The target is a cAMP-binding protein from Cyanobacteriota.

Target sequence: MTQYKHEDRNHNREAQGLHPLDAIASDCPDRPTVKGETGNPSRALIKYAHSAQILTQLNSGQLFVVDSRRRCGLIVYKRFHAEFVGPGAAVGGIFDIECQQTIPVGDLVLLYPESYEERQKAFAIRRHWIRLMEQLTEQPVSLHRTQMLLTQFQHYFDRETVIRLPDEAIARLVGVLPQTVRTIRRLEQKSPVTVAVG

Starting nanobody binder, numbered sequentially along the chain: EVQLVESGGGLVQPGGSLRLSCAASGRTSSLFRMGWFRQAPGKGRELVASIYLTTGLTYYPDSVEGRFTISRDNAKRMVYLQMNSLRAEDTAVYYCAASKNFFRPDEYDYWGQGTQVTVSS

Folding the sequences together gives this model.
Amino acid sequence: MTQYKHEDRNHNREAQGLHPLDAIASDCPDRPTVKGETGNPSRALIKYAHSAQILTQLNSGQLFVVDSRRRCGLIVYKRFHAEFVGPGAAVGGIFDIECQQTIPVGDLVLLYPESYEERQKAFAIRRHWIRLMEQLTEQPVSLHRTQMLLTQFQHYFDRETVIRLPDEAIARLVGVLPQTVRTIRRLEQKSPVTVAVG
Amino acid sequence: EVQLVESGGGLVQPGGSLRLSCAASGRTSSLFRMGWFRQAPGKGRELVASIYLTTGLTYYPDSVEGRFTISRDNAKRMVYLQMNSLRAEDTAVYYCAASKNFFRPDEYDYWGQGTQVTVSS
Repeated sequence: MTQYKHEDRNHNREAQGLHPLDAIASDCPDRPTVKGETGNPSRALIKYAHSAQILTQLNSGQLFVVDSRRRCGLIVYKRFHAEFVGPGAAVGGIFDIECQQTIPVGDLVLLYPESYEERQKAFAIRRHWIRLMEQLTEQPVSLHRTQMLLTQFQHYFDRETVIRLPDEAIARLVGVLPQTVRTIRRLEQKSPVTVAVG
Repeated sequence: EVQLVESGGGLVQPGGSLRLSCAASGRTSSLFRMGWFRQAPGKGRELVASIYLTTGLTYYPDSVEGRFTISRDNAKRMVYLQMNSLRAEDTAVYYCAASKNFFRPDEYDYWGQGTQVTVSS
């Protein structure tokens, strides 16, 4: 459901009672919401644990969607930067022709989009994630950008998942040197997260 | 720090309409999302609409879908909630909220003081 702009009905409908990103992020209360999944021979559920397997599929030109029912994502290395592909977003195809490496985040699951509507929704969500990351990178202080990204990821994926991400992946996402990321991570190790409830 | 001030609440008949406004001030550049919550007497707070400030992506629960519309005017630092086809069950205090967190849809960092909406015949 996209009631923000014009009378655009139904194909953007999220799981009921949930925020769009939460519905997209797969902590939504629903099992497979599309009952046709068991009866639809073209839909496949692909689980990936290793970057080499994902890279091979993307370089073959496959289009996938990051499963929105899980807290997962994919970091895609491009020539000089990286992009975060979050839940519900399209990955591969024309978006990622020059993908050089991938880093799975969390328990990544990739799905085949089975319809025109599913592809269009996934494209829109990919552009949404690009815009969110751009907002974060508009912050001019590299230390601040890095801290903001790490905070956002830790809140969503958990601290252990984020600690395992390479410094280079974080650096490419926010446009800093890996050394900057290393420095910040060392400081956070000496001063564990102080929780402030707002 | 961010401060939020709601306005536009009042008394309205069933089937009527009302538009709420939320003015944001302070360090608003760190905000990713704003939303409206409501709390009826004896009940918990319930999200009724949210919007991502940069992208305009919106969300509504089923209870208000098709009746409520959230919108934003970033230049004026305003977020609005248009409420149509109001029912007695929409009676509540409505709160504006804002978040620095772009992943977690239920985590809002700043809250307004609320504005009363009463739907009665």

Nothing here is measured experimentally; all structures and effects on binding are computational predictions.

Would you class mutating the binder's serine 50 to asparagine and tyrosine 52 to glutamine as affinity-enhancing, affinity-reducing or neutral?

Strongly affinity-reducing, by prediction. In the parent, the starting design, Tyr52 in CDR2 rests against target Leu21, His128 and Leu132, while Ser50 makes no lasting contact. The new design cannot be placed reliably on the target. Losing an aromatic ring from a partly hydrophobic patch is a plausible cause, though Asn50 may contribute.

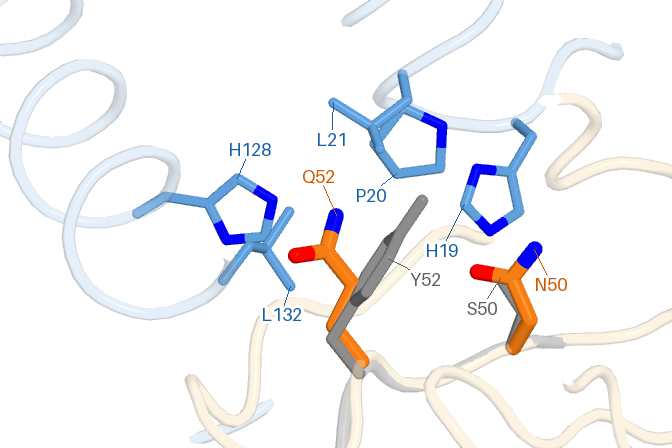
Tyrosine 52 to glutamine and serine 50 to asparagine, overlaid on the parent's pose near target Leu21, His128 and Leu132, with old side chains gray, new ones orange and target residues blue. Only one of the repeated predictions is pictured each time, with dashes for its possible hydrogen bonds; the discussion ignores those that don't recur across predictions.

Would tyrosine 52 to tryptophan, glycine 56 to isoleucine and phenylalanine 103 to serine mature the binder's affinity?

No, they are predicted to erode it severely. The parent's Phe103, in CDR3, sits among target Phe84, Trp129, Gln152, Phe153 and Tyr156, a largely aromatic pocket that serine is too small and polar to fill. With no dependable model of the complex, that likely loss cannot be separated from the bulkier ring at 52 or the change at non-contacting Gly56.

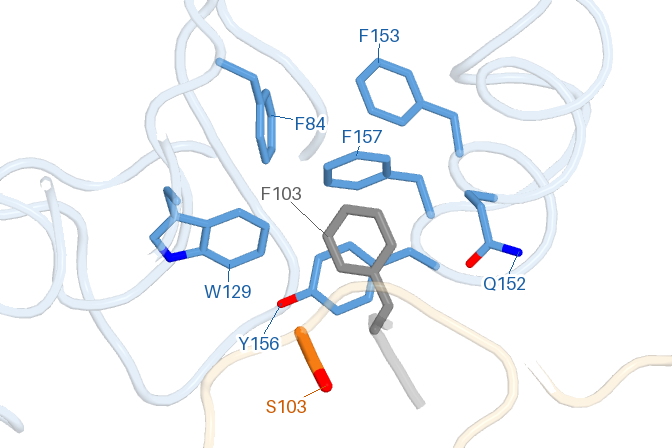
Phenylalanine 103 to serine, with target Phe84, Trp129, Phe153 and Tyr156.

What is your best estimate: do arginine 33 to serine, threonine 58 to tryptophan and tyrosine 59 to phenylalanine strengthen, weaken or preserve binding?

They weaken it greatly, by this estimate, and leave the binding mode uncertain. The parent's contacts do not explain why: Thr58 only grazes target Tyr4, and Arg33 and Tyr59 have no steady partner on the target.

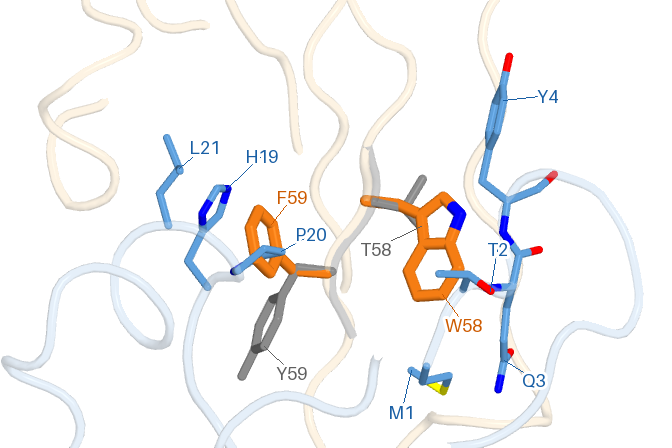
Tyrosine 59 to phenylalanine and threonine 58 to tryptophan, overlaid on the parent's pose near target Gln3, Tyr4 and Pro20.

Do leucine 57 to phenylalanine, lysine 100 to glutamine and asparagine 101 to glycine favor binding or disfavor it?

They favor it strongly in the prediction, and this design becomes the parent. Leu57 in CDR2 lay against target Pro20 and His128; as the binder repositions, the broader Phe57 meets target Tyr4, Ala124, Ile125 and His128. Binder Phe32 also gains target Leu132. In CDR3, Gln100 and Gly101 merely brush target Gln152, giving up their predecessors' hydrogen bonds to target Gln152 and His155. Better nonpolar packing may outweigh those bonds, but no single mutation can take the credit.

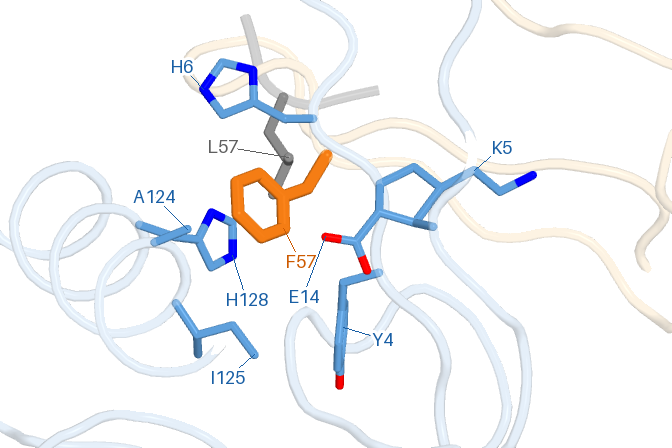
Leucine 57 to phenylalanine, with target Tyr4, Ala124, Ile125 and His128.

Could you say whether arginine 33 to lysine with phenylalanine 102 to methionine is a favorable change for binding?

Yes, it is predicted to be favorable, and both mutations join the parent. Met102 keeps the ring's contacts with target Trp129, Leu132, Leu136 and Gln152, including a backbone hydrogen bond to Gln152, and adds target Met133. A flexible chain may follow this hydrophobic surface more closely. Position 33 stays off the target.

The binder also moves: Gln100 gains a backbone hydrogen bond to target Gln152, Thr54 stops packing against target Gln135, and Arg104 leaves target His155 and the like-charged Arg71. Relief of that repulsion could help too.

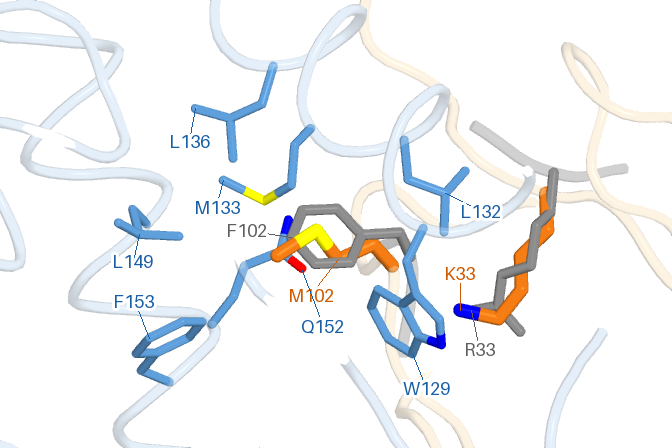
Phenylalanine 102 to methionine and arginine 33 to lysine, with target Trp129, Leu132, Met133 and Leu136.

Is the design with phenylalanine 103 to tyrosine and arginine 104 to isoleucine affinity-enhancing, affinity-reducing or neutral?

Sharply affinity-reducing, as computed, with no trustworthy placement. Phe103 fills the target's aromatic pocket, here including Phe157, whereas Arg104 only skims target Leu18 and Tyr156. Tyrosine's hydroxyl may be hard to accommodate in the pocket, although Ile104 could also be responsible.

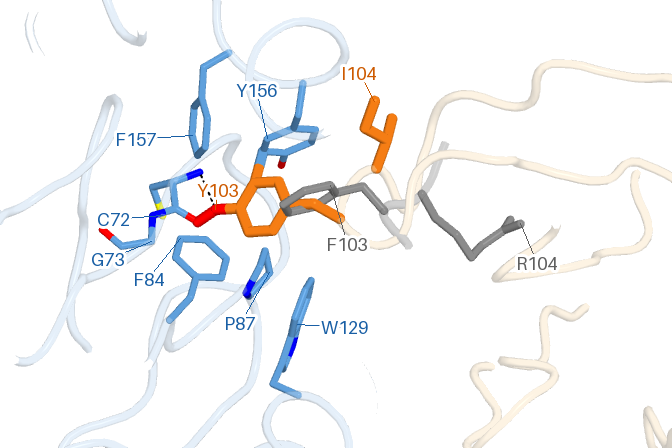
Phenylalanine 103 to tyrosine and arginine 104 to isoleucine, with target Phe84, Trp129, Tyr156 and Phe157.

Would tyrosine 52 to arginine, phenylalanine 57 to leucine and tyrosine 108 to alanine count as affinity maturation?

No, predicted affinity erodes badly, and the model settles on no clear complex. The design removes the rings that flank target His128, with Tyr52 also covering target Leu132 and Phe57 covering target Ala124 and Ile125. A charged arginine probably suits that surface poorly. Tyr108 has no regular target contact, so any effect there would likely be indirect.

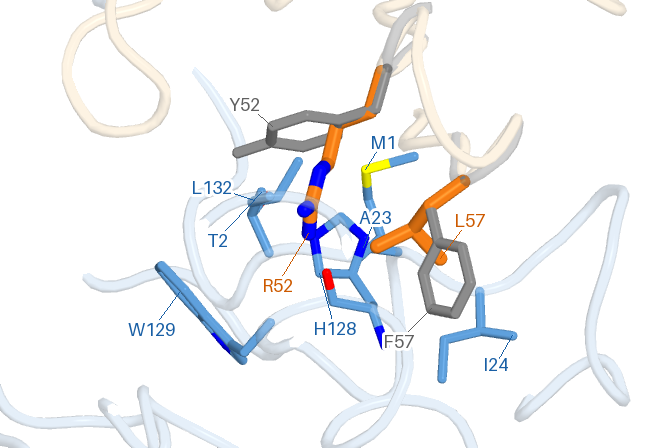
Phenylalanine 57 to leucine and tyrosine 52 to arginine, overlaid on the parent's pose near target His128, Trp129 and Leu132.

By your estimate, do isoleucine 51 to valine and phenylalanine 57 to leucine strengthen, weaken or preserve binding?

They roughly preserve it, by this estimate, and the parent is retained. The binder shifts, and Leu57 holds target His128 but loses Ala124 and Ile125. Position 51 is off the interface either way. Unless Val51 compensates, the ring at 57 seems dispensable here, which cautions against crediting it alone for the earlier gain.

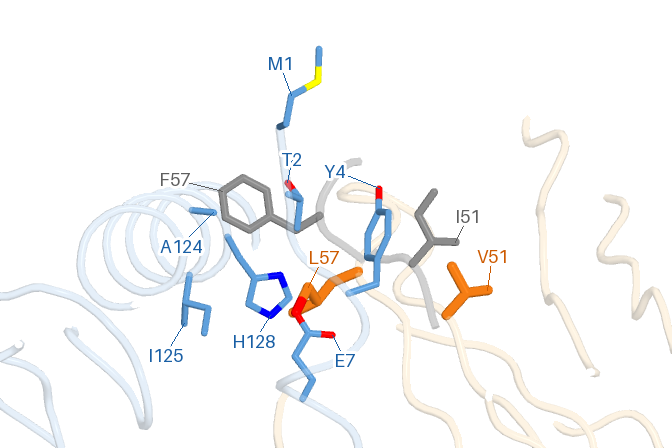
Phenylalanine 57 to leucine and isoleucine 51 to valine, with target Ala124, Ile125 and His128.

Does phenylalanine 32 to lysine, together with aspartate 106 to tryptophan, favor or disfavor binding?

The prediction disfavors it heavily and yields no convincing arrangement. Phe32 in CDR1 lies across target Leu132, Gln135 and Leu136, so lysine would bring a charge to a mostly greasy stretch of helix. Asp106 makes no stable target contact, but a bulky tryptophan might disturb CDR3.

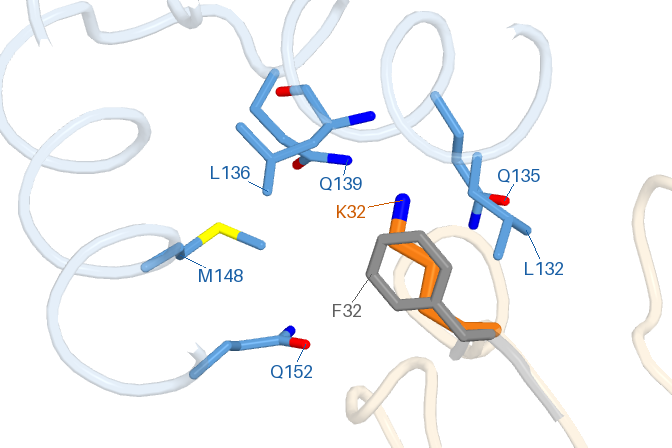
Phenylalanine 32 to lysine, overlaid on the parent's pose near target Leu132, Gln135 and Leu136.

Would you call threonine 55 to isoleucine with glutamate 107 to aspartate favorable for binding?

No, it is predicted to be very unfavorable, and the binder's position becomes unclear. Thr55 in CDR2 hydrogen-bonds to target His128 and nestles against both His128 and Arg131. Isoleucine keeps the branched shape but lacks the hydroxyl, a likelier cause than shortening Glu107, which is away from the interface.

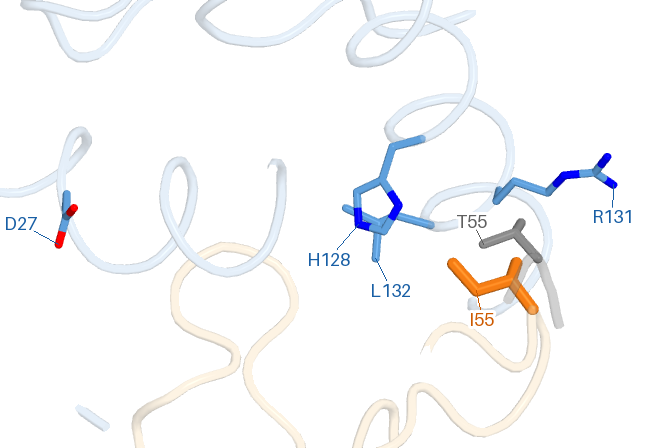
Threonine 55 to isoleucine, with target His128, Arg131 and Leu132.

How would you classify phenylalanine 32 to glutamine, threonine 55 to leucine and tyrosine 59 to serine: affinity-enhancing, affinity-reducing or neutral?

Markedly affinity-reducing, the computation suggests, with no reliable bound structure. The design gives up Phe32's ring over target Leu132 and Leu136, Thr55's hydroxyl beside target His128, and Tyr59's ring, which in this parent meets target Asp22 and Ala23. Any of these losses could matter.

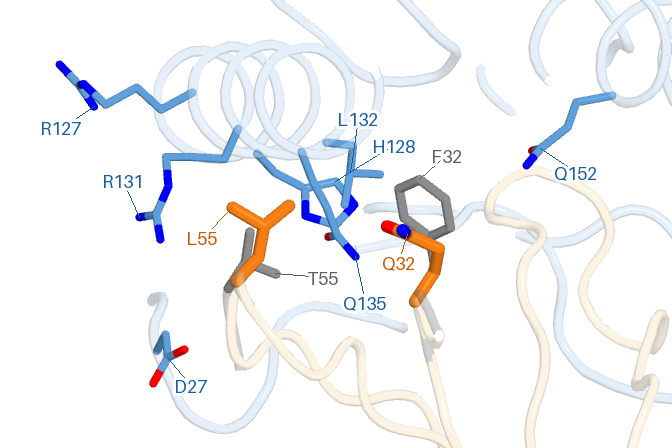
Threonine 55 to leucine and phenylalanine 32 to glutamine, overlaid on the parent's pose near target His128, Arg131, Leu132 and Gln135.

Is isoleucine 51 to valine with glycine 101 to alanine an affinity-maturing change?

No, it erodes predicted affinity. The binder moves, yet Ala101 brushes target Gln152 just as glycine does and Val51 stays clear of the target, so these contacts offer no explanation. Since Val51 also appears in the neutral design, suspicion falls on Ala101; CDR3 may benefit from glycine's backbone freedom.

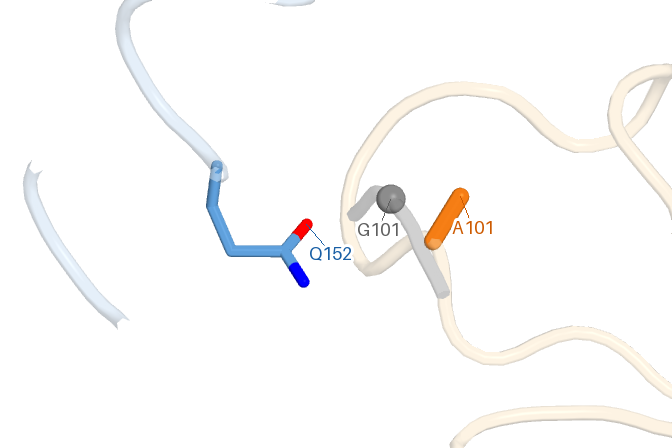
Glycine 101 to alanine, with target Gln152.

Would you expect glycine 56 to glutamine, arginine 104 to glutamine and proline 105 to glutamate to strengthen, weaken or preserve binding?

They strengthen it, by this estimate, and all three pass into the parent. Pro105 only grazed target Leu18 and Arg71; with the binder resettled, Glu105 leans on target Tyr156. Gln104 loses arginine's faint contacts, and position 56 still has none. The added packing may help, as may a more negative loop near target Arg71, though no salt bridge appears and the mutations are not tested separately.

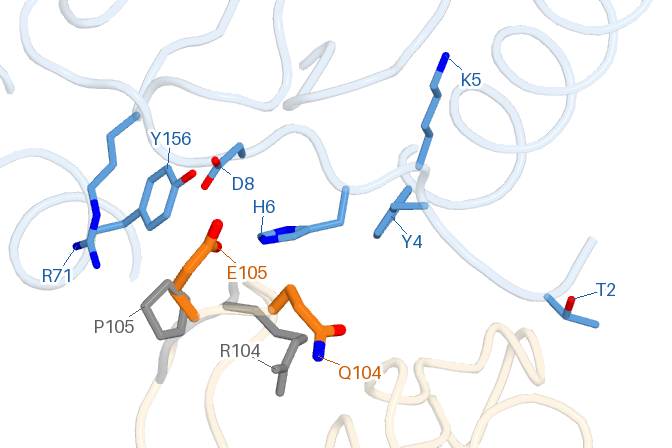
Proline 105 to glutamate and arginine 104 to glutamine, with target Arg71 and Tyr156.

Is binding favored or disfavored by phenylalanine 32 to leucine, glutamine 56 to valine and phenylalanine 103 to leucine?

Strongly disfavored, according to the model, which finds no credible docking. Leucine is hydrophobic but lacks the broad, flat face that Phe32 lays on target Leu132 and Leu136 and that Phe103 offers the aromatic pocket. Hydrophobicity alone may be insufficient, although Val56, replacing a non-contacting residue, could also strain CDR2.

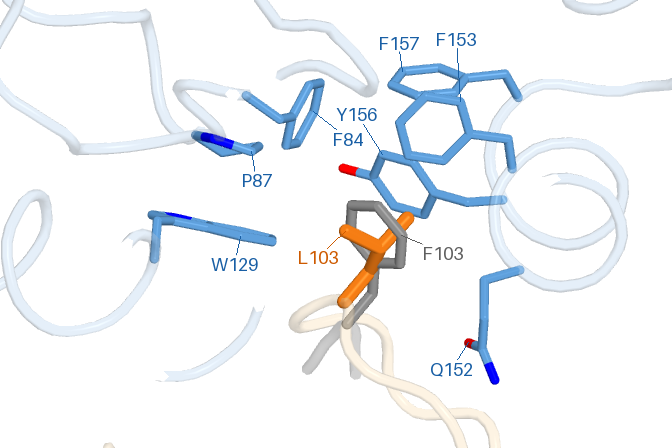
Phenylalanine 103 to leucine, with target Phe84, Trp129, Phe153 and Phe157.

Could you say whether tyrosine 52 to threonine with methionine 102 to valine is favorable for binding?

No, it is highly unfavorable by prediction. Thr52 keeps target His128 but loses Leu132. Val102 retains target Trp129 and the backbone bond to Gln152, and picks up Leu132, but misses Met133, Leu136 and Phe153, all reached by the parent's methionine.

As the binder shifts, Leu31 loses its backbone hydrogen bond to target Gln135, and Phe32 lifts off target Leu132 and Gln135. New contacts from Thr54 to target Gln135 and Phe103 to target Pro87 do not make up the difference. The shorter side chains appear to leave the hydrophobic surface underfilled.

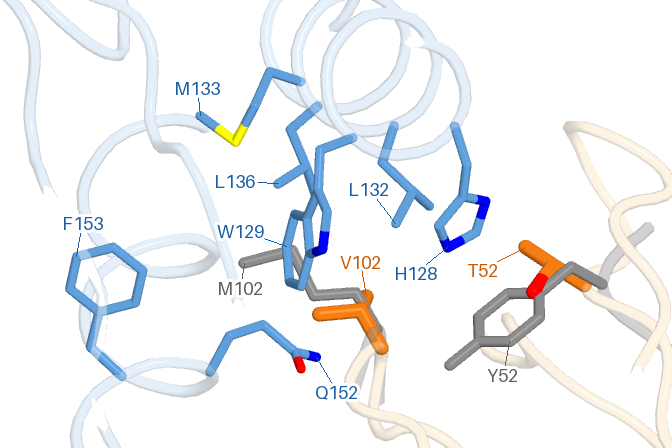
Methionine 102 to valine and tyrosine 52 to threonine, with target His128, Leu132, Met133 and Leu136.

Are tyrosine 52 to glutamine, phenylalanine 57 to leucine and glycine 101 to leucine together affinity-enhancing, affinity-reducing or neutral?

Strongly affinity-reducing in the model. Gln52 holds target His128 without Leu132, and Leu57 loses target Tyr4, Ala124 and Ile125, keeping only a glancing contact with His128. Leu101 gains target His155, but the binder moves and Met102 loses target Phe153. Because Leu57 is tolerated in an earlier design, positions 52 and 101 are the likelier causes.

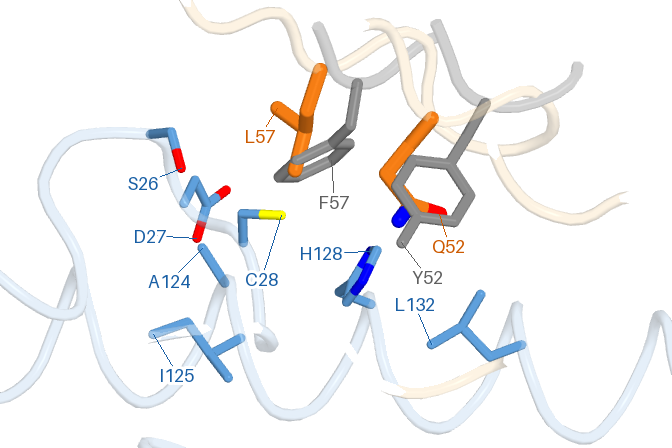
Phenylalanine 57 to leucine and tyrosine 52 to glutamine, with target Ala124, Ile125, His128 and Leu132.

Would threonine 55 to methionine and phenylalanine 103 to methionine mature affinity?

No, computed affinity falls steeply, and the bound arrangement is unresolved. Methionine offers neither Thr55's hydroxyl for target His128 nor Phe103's ring for the aromatic pocket. Either loss could account for the result.

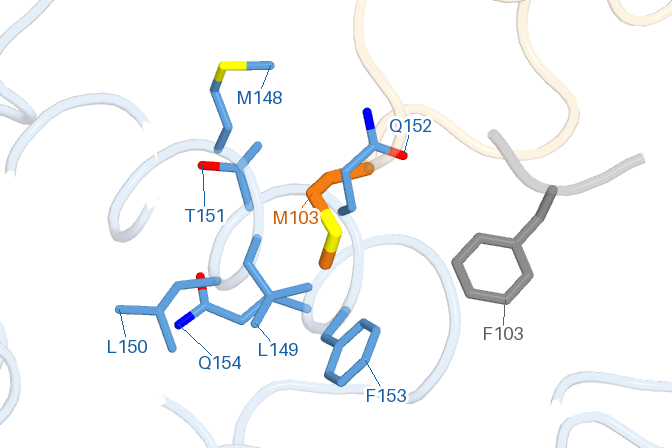
Phenylalanine 103 to methionine, overlaid on the parent's pose near target Leu149, Gln152 and Phe153.

The best design overall is the last parent, which carries Lys33, Gln56, Phe57, Gln100, Gly101, Met102, Gln104 and Glu105. It is predicted to bind far better than the starting nanobody, with a confidently modelled interface.

Final sequence: EVQLVESGGGLVQPGGSLRLSCAASGRTSSLFKMGWFRQAPGKGRELVASIYLTTQFTYYPDSVEGRFTISRDNAKRMVYLQMNSLRAEDTAVYYCAASQGMFQEDEYDYWGQGTQVTVSS

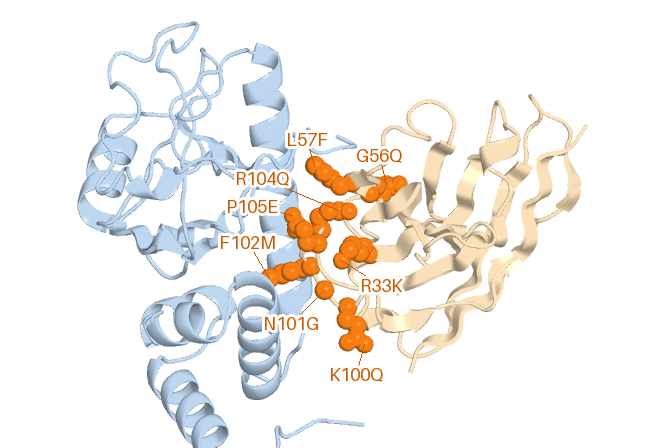
The whole final complex, with the target pale blue, the binder pale orange and side chains that differ from the start as orange spheres.

The predictions favor a binder that covers the target's helical surface with well-fitted hydrophobic side chains. In CDR3, they favor phenylalanine at 103, among target Phe84, Trp129, Phe153, Tyr156 and Phe157, and a long, flexible methionine at 102, reaching target Met133 and Leu136. Binder Phe32 and Tyr52 supply rings over target Leu132. Phe57 extends the packing to target Ala124 and Ile125, though leucine can be tolerated there.

Polar anchors complete the modelled interface: binder Thr55 hydrogen-bonds to target His128, Thr54 and the Leu31 backbone to target Gln135, and positions 100 and 102 make backbone bonds with target Gln152. Glycine is preferred at 101, and neutral Gln104 with acidic Glu105 suits the edge by target Tyr156.

The predictions argue against replacing the aromatic residues at 32, 52 and 103, even conservatively, putting a nonpolar side chain at 55, shortening 102 or enlarging 101. Because every design combines mutations, these preferences are inferences from recurring patterns rather than isolated effects.